H35 lay on a strand of the target, a cytoplasmic protein from Agaricomycetes, offering a binder both its imidazole ring and its backbone. Nearby, a helix presented I50, Q53, A54 and K56.

The starting binder was a nanobody whose CDR3 ran along that strand, while its CDR1 and CDR2 met the helix. All structures and outcomes here were computed rather than measured, with each replacement judged from a predicted interface. Residues are numbered sequentially along each chain, not by an antibody scheme.

Target sequence: MSALTNVALPITKATITVRVIKSFEYRTERSLVLHELDLQKTTVGELKNIAKQAVKSGPGWKAYRNVDLDTLKLYTKAHGAKTSNLIINLDHDDWILGDESKTLAEVGLENETEVSFFNREAYEKYRLNPEIRWDVSG

Starting nanobody: QVQLQESGGGLVQAGGSLRLSCAASGTISIIFFMGWYRQAPGKERELVAGIFIDGTTNYADSVKSRFTISRDNAKNTVYLQMNSLKPEDTAVYYCAAVVWDGDLYFYWGQGTQVTVSS

In silico complex, binder last:
Amino acid sequence: MSALTNVALPITKATITVRVIKSFEYRTERSLVLHELDLQKTTVGELKNIAKQAVKSGPGWKAYRNVDLDTLKLYTKAHGAKTSNLIINLDHDDWILGDESKTLAEVGLENETEVSFFNREAYEKYRLNPEIRWDVSG
Amino acid sequence: QVQLQESGGGLVQAGGSLRLSCAASGTISIIFFMGWYRQAPGKERELVAGIFIDGTTNYADSVKSRFTISRDNAKNTVYLQMNSLKPEDTAVYYCAAVVWDGDLYFYWGQGTQVTVSS
């Protein structure tokens, strides 16, 4: 039903990457890939809960279990990613997926979309002083 | 590959009870979630009840206290006990599972009809 490229799989059987962030200042992140996801039937809240459980119980995620993961934000769109920050897009506040009742399709996810999953308080702290991280980690 | 087989749907009078079962089979690694969604005609599919790998359960507000989800880990099977059924519970009920196999994979059953007559 959709065009070939970024929708080579239909939005009812999409692949989504969740970039789980442990630390913004140390750029510690790991990707969780979800296949066969129905973006028209899965809500933001459901994606959060699945990702939280995968981190809590999944093999290889032990180092991420002390982070209070509460916020999803679009990392890239097909034509929208112009950020110089490799860990997260700091510019697009409207990319934070705040309405947990919306479906993933409604909030703009497509096949092969990447989203960031992180602690909101840590993100807001980092956003205020991103250059301190560069100076300290040097 | 994982297959989900639903059973237990049917026609029941209001106030009655049904028990749905969903068995997962095939090459199954780790099940992070199994649950039930429903879709009534002209409405969006909604989560009814689900159970996560750590035993945490979620229920839609409209079914809380009337429906109970449970599982048998040895059989990779989830059950939905539906009591005090109402006509608005009429829908196709779909089993869903999320399975870890290197990545996460979503699986859906084909659905079973539940019809509650007044």

## I53Y + Y105F

Binder I53 grazed target Q53 and S57, and binder Y105 rested against target H35. Replacing both was predicted to be neutral, so the starting design was kept. Y53 made fuller contact with the same helix residues, F105 stayed on H35, and binder D54 gained packing against target K56, all without evident benefit.

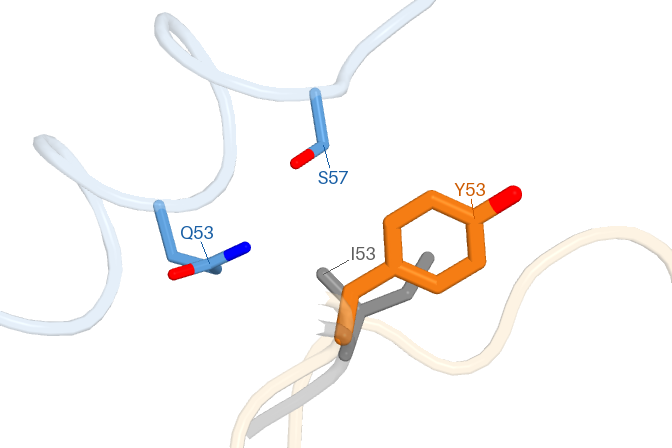
I53Y beside target Q53 and S57, with the old side chain gray, the new one orange and target residues blue. The close-ups each come from a single predicted structure, whose polar contacts are dashed; the text goes by what most predictions agree on, which may be fewer bonds.

## L104Y + F106M

Binder L104 lay against target L32 and L34, forming backbone hydrogen bonds with V33 and H35. Binder F106 touched target L34, E36, L37 and I50 and also bonded to the H35 backbone. This mutant ranked far worse than the start. It could not be placed reliably; tyrosine may have been too bulky at 104, though neither replacement was isolated.

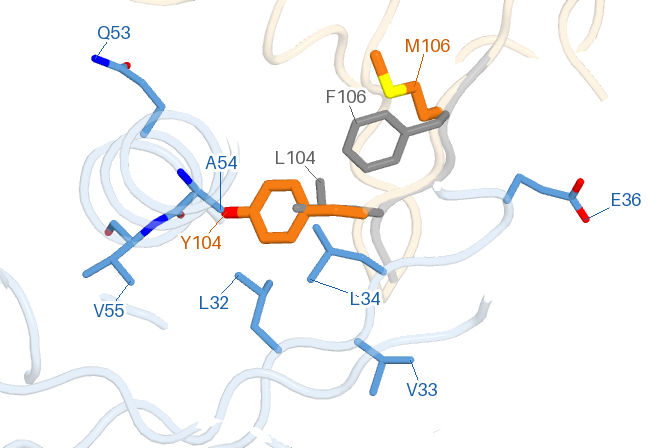
L104Y + F106M laid onto the earlier pose, with target L32, V33, L34, E36, Q53, A54 and V55.

## F32Q + L104H

Binder F32 covered target Q53 and A54, while L104 sat on the strand's leucines. The calculation strongly disfavored the pair and gave no dependable pose. Both replacements added polarity, which plausibly suited these contacts poorly.

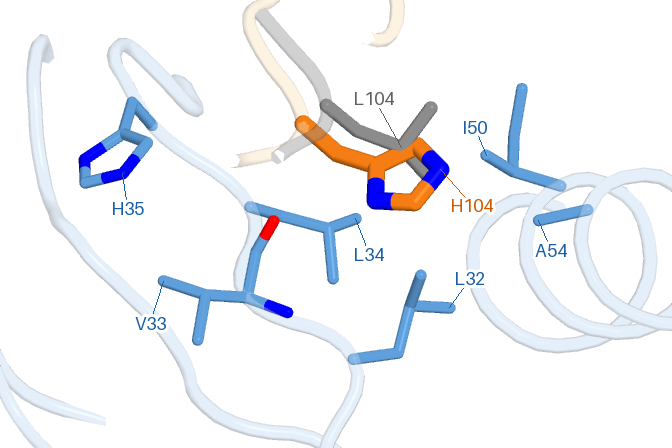
L104H laid onto the earlier pose, with target L32, V33, L34, H35, I50 and A54.

## D54G + D103L

Binder D54 hydrogen-bonded to target Q53 and formed a salt bridge with K56; binder D103 touched target V33 and hydrogen-bonded to H35. Computed binding fell sharply from the start. The pose was uncertain, but losing the polar bonds of either carboxylate could have been responsible.

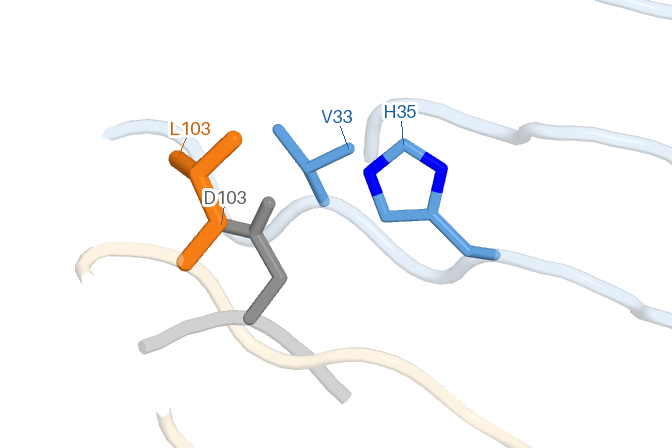
D103L with target V33 and H35.

## S29E + F32L

In CDR1, S29 had no consistent target contact, and F32 leaned on target Q53 and A54. The mutant ranked better and became the best design so far, carrying both replacements forward. Leucine kept the same helix partners, and E29 found no steady one, so the contacts did not explain the gain.

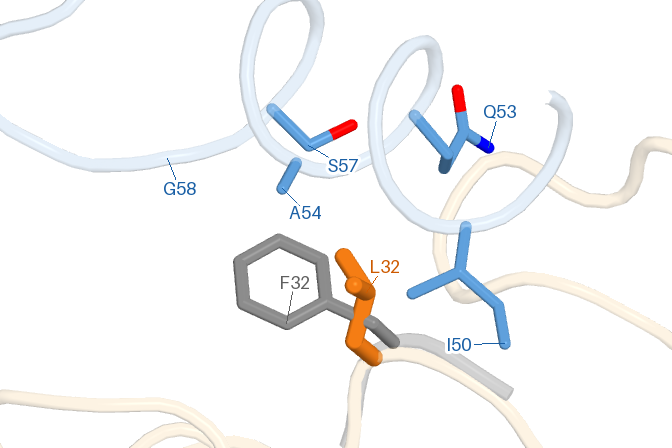
F32L with target I50, Q53, A54, S57 and G58.

## T56D + F106K

Binder T56 brushed target Q53 and K56, while F106 now lay against target E36, L37 and I50. Computed binding was about level with the best design so far, and neither replacement was kept. D56 skimmed Q53, and K106 retained only L37 and the backbone bond to H35, suggesting that the ring at 106 was dispensable.

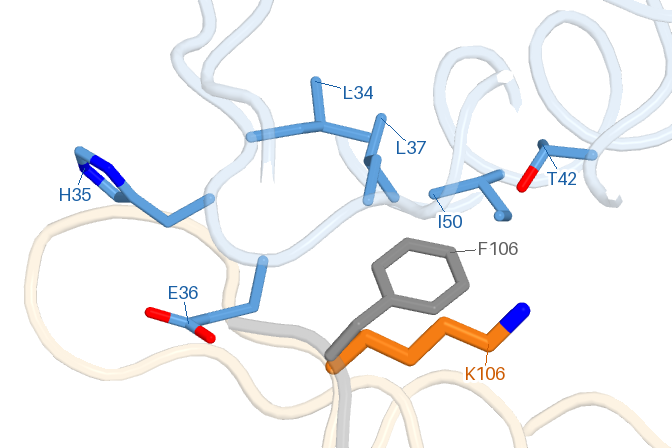
F106K with target L34, H35, E36, L37, T42 and I50.

## F52V + T56I

Binder F52 spanned target N49, I50 and Q53, with T56 at the fringe of that helix. These replacements were expected to hurt considerably. V52 reached only Q53, which I56 scarcely met. Valine was probably too short to cover the surface beneath the ring.

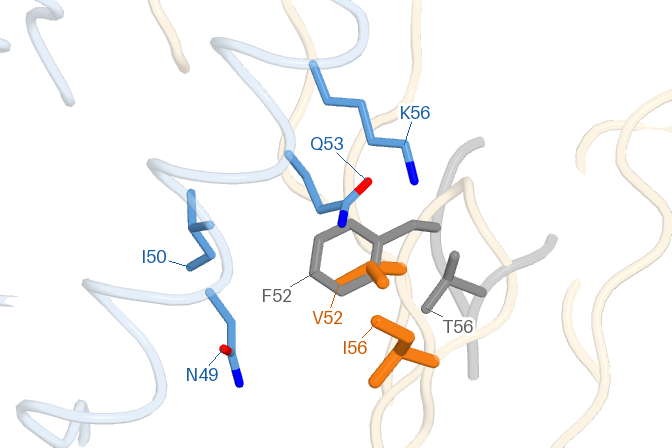
F52V + T56I with target N49, I50, Q53 and K56.

## D103T + L104D

Binder D103 and L104 together engaged the target strand from L32 to H35. Their replacement was predicted to be highly deleterious. No reliable pose emerged, but putting a charge against the target's leucines would likely be costly, since aspartate must shed water to sit there.

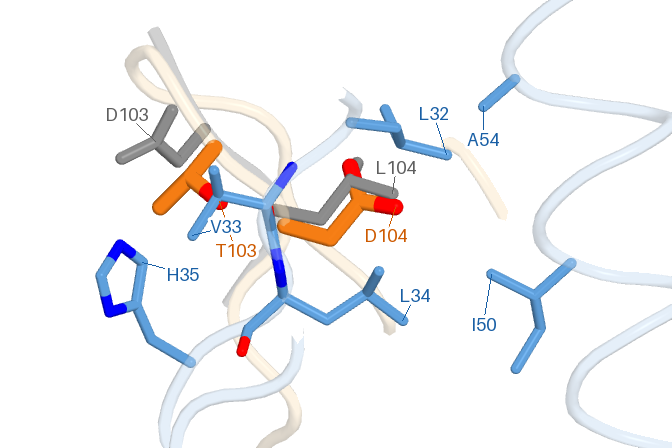
D103T + L104D laid onto the earlier pose, with target L32, V33, L34, H35, I50 and A54.

## L32F + L104S

The binder's L32 touched target Q53 and A54, and its L104 touched target L32 and L34. The mutant ranked far below the best design so far, and its placement was unresolved. Phenylalanine at 32 had been compatible with the starting pose, making the small, polar serine the likelier cause.

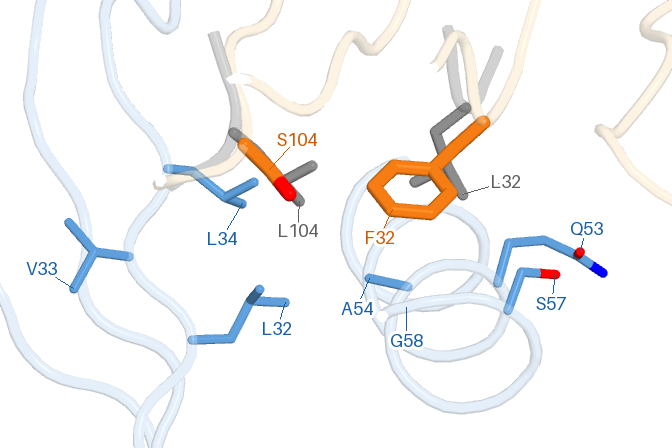
L32F + L104S with target L32, V33, L34, Q53, A54, S57 and G58.

## F52N + V98I

Binder F52 and V98 both met target I50, with F52 also covering N49 and Q53. Computed binding went down steeply. I98 still reached I50, but N52 only grazed N49, and binder W100 lost a contact with target A54. The missing aromatic surface seemed the main cost.

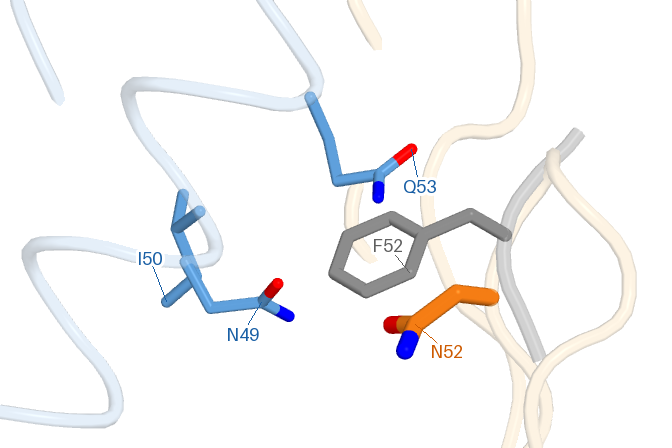
F52N with target N49, I50 and Q53.

## I31V + F106W

Binder I31 had no regular partner, whereas F106 touched target E36, L37 and I50. The calculation was indifferent to this mutant, which was not carried forward. V31 likewise lacked a partner, and W106 reproduced the old contacts, including the backbone bond to H35. A larger ring apparently added little.

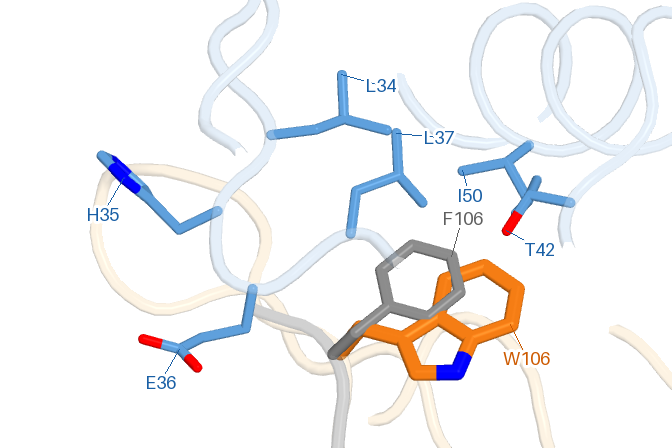
F106W with target L34, H35, E36, L37, T42 and I50.

## D54N + D103E

Binder D54 bonded to target Q53 and K56, and D103 to target H35. The pair was heavily disfavored by the calculation. E103 preserved the strand contacts, but N54 merely rested on Q53, without the hydrogen bond or salt bridge, and binder W100 left target A54. This pointed to the charge at 54, although the longer glutamate may have contributed.

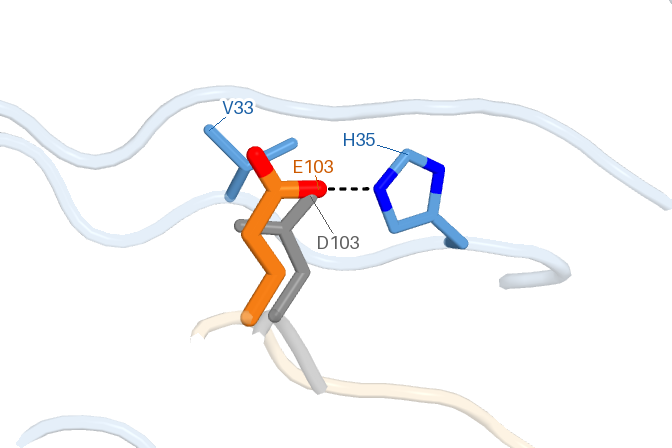
D103E with target V33 and H35.

## F52Y + D54N

In CDR2, F52 covered target N49, I50 and Q53, while D54 paired with target Q53 and K56. This mutant ranked worse than the best design so far. Y52 kept only Q53, N54 lightly touched Q53 and S57, and binder W100 lost contact with target W61. Reduced helix coverage, the missing salt bridge or both could explain the decline.

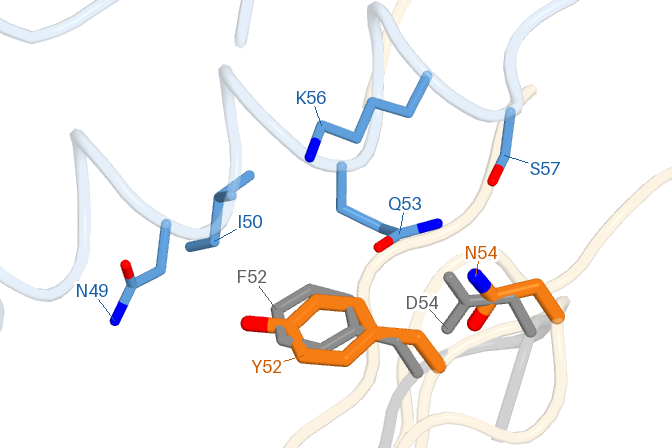
F52Y + D54N with target N49, I50, Q53, K56 and S57.

## F52L + F106M

The binder's F52 and F106 shared target I50 among their partners. Exchanging them was predicted to be deleterious. L52 touched only target Q53, and M106 retained just the backbone bond to H35. Since lysine at 106 had given up I50 without apparent cost, position 52 was the more probable source.

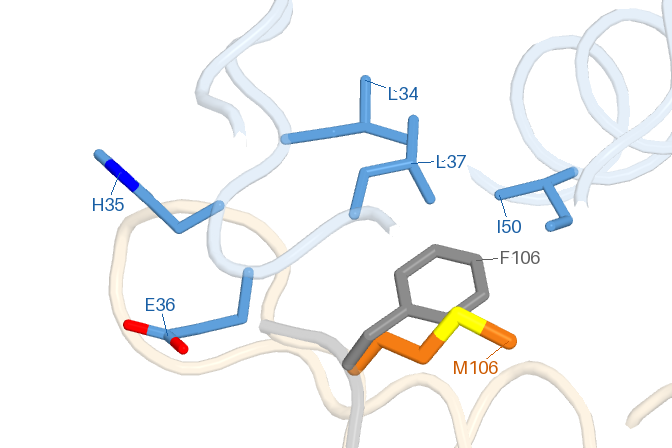
F106M with target L34, H35, E36, L37 and I50.

## V98L + F106P

Binder V98 touched target I50; F106 touched target E36, L37 and I50 and bonded to the H35 backbone. Computed binding went up, and both replacements joined the best design so far. L98 stayed on I50, while P106, lacking an amide hydrogen, lost the backbone bond and met only E36. Elsewhere, binder E44 gained a salt bridge with target K41, and Y105 a hydrogen bond to target H35. Those bonds, leucine's greater reach or a stiffer loop may have outweighed the losses.

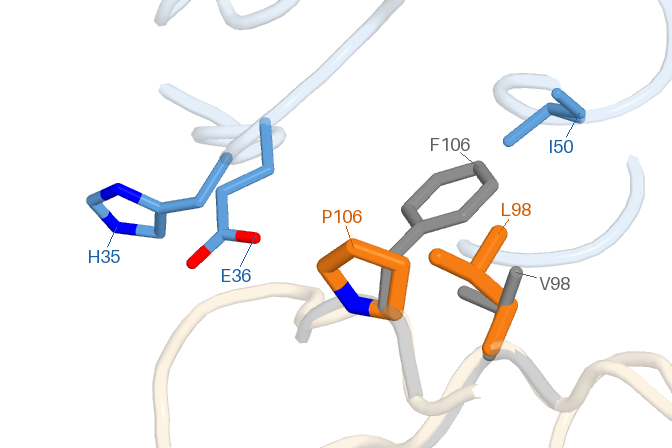
V98L + F106P with target H35, E36 and I50, the old binder laid onto the new pose.

## D54N + L104P

Binder D54 still engaged target Q53 and K56, and L104 still paired with the backbone of target V33 and H35. Against the updated design, the mutant ranked far worse. No trustworthy pose was found. Proline at 104 probably disrupted strand pairing, while asparagine removed the charge facing K56.

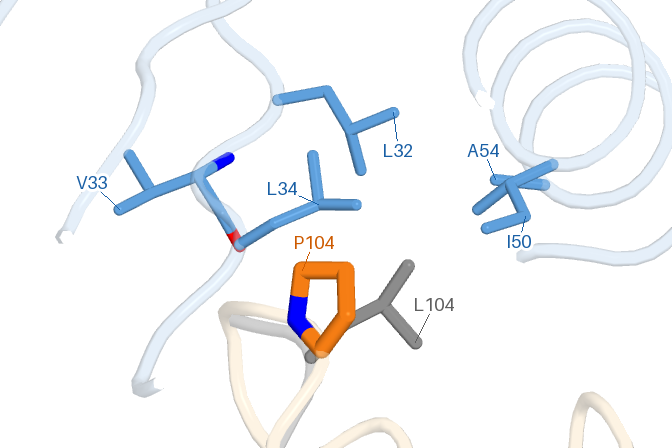
L104P laid onto the earlier pose, with target L32, V33, L34, I50 and A54.

## I30L + W100M

Binder I30 touched target P59, and W100 spread across target L32, A54, G58, P59 and W61. The calculation favored this mutant, and both replacements were kept. L30 moved to target S57, M100 retained only A54 and G58, and binder Y105 lost its hydrogen bond to H35. These sparser contacts did not account for the improvement.

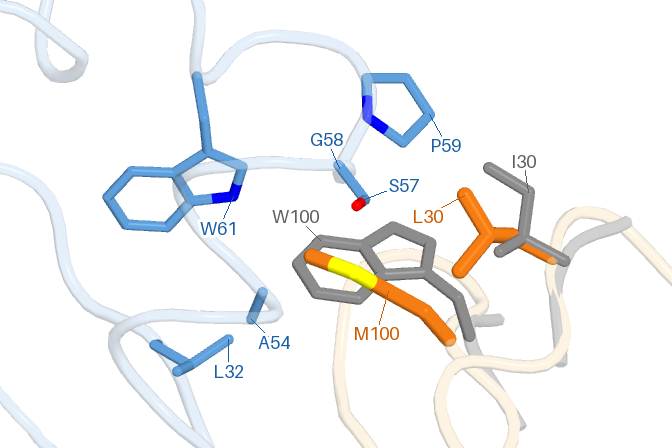
I30L + W100M with target L32, A54, S57, G58, P59 and W61.

## What the predictions favored

The best design overall combined S29E + I30L + F32L + V98L + W100M + F106P. It ranked far better than the start, with a confidently predicted interface.

Final nanobody: QVQLQESGGGLVQAGGSLRLSCAASGTIELILFMGWYRQAPGKERELVAGIFIDGTTNYADSVKSRFTISRDNAKNTVYLQMNSLKPEDTAVYYCAALVMDGDLYPYWGQGTQVTVSS

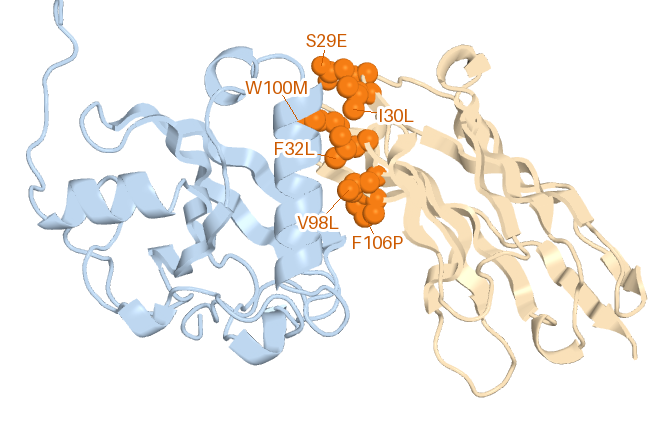
The whole final complex, with the target pale blue, the binder pale orange and side chains differing from the start as orange spheres.

The predictions favored a binder that held both the strand and the helix. On the strand, that meant leucine at binder 104, lying against target L32 and L34 with backbone bonds to V33 and H35, and aspartate at 103 bonding to H35. On the helix, it meant phenylalanine at binder 52 over target N49, I50 and Q53, and aspartate at 54 facing Q53 and K56.

Around that core, the favored designs had leucines at binder 30, 32 and 98, glutamate at 29, methionine at 100 and proline at 106, a position that also tolerated lysine and tryptophan. These gains came in pairs, so no replacement earned sole credit. With the same caveat, the predictions argued against polar, aromatic or proline residues at 104, smaller side chains or tyrosine at 52, removing the charge at 54, and replacing D103.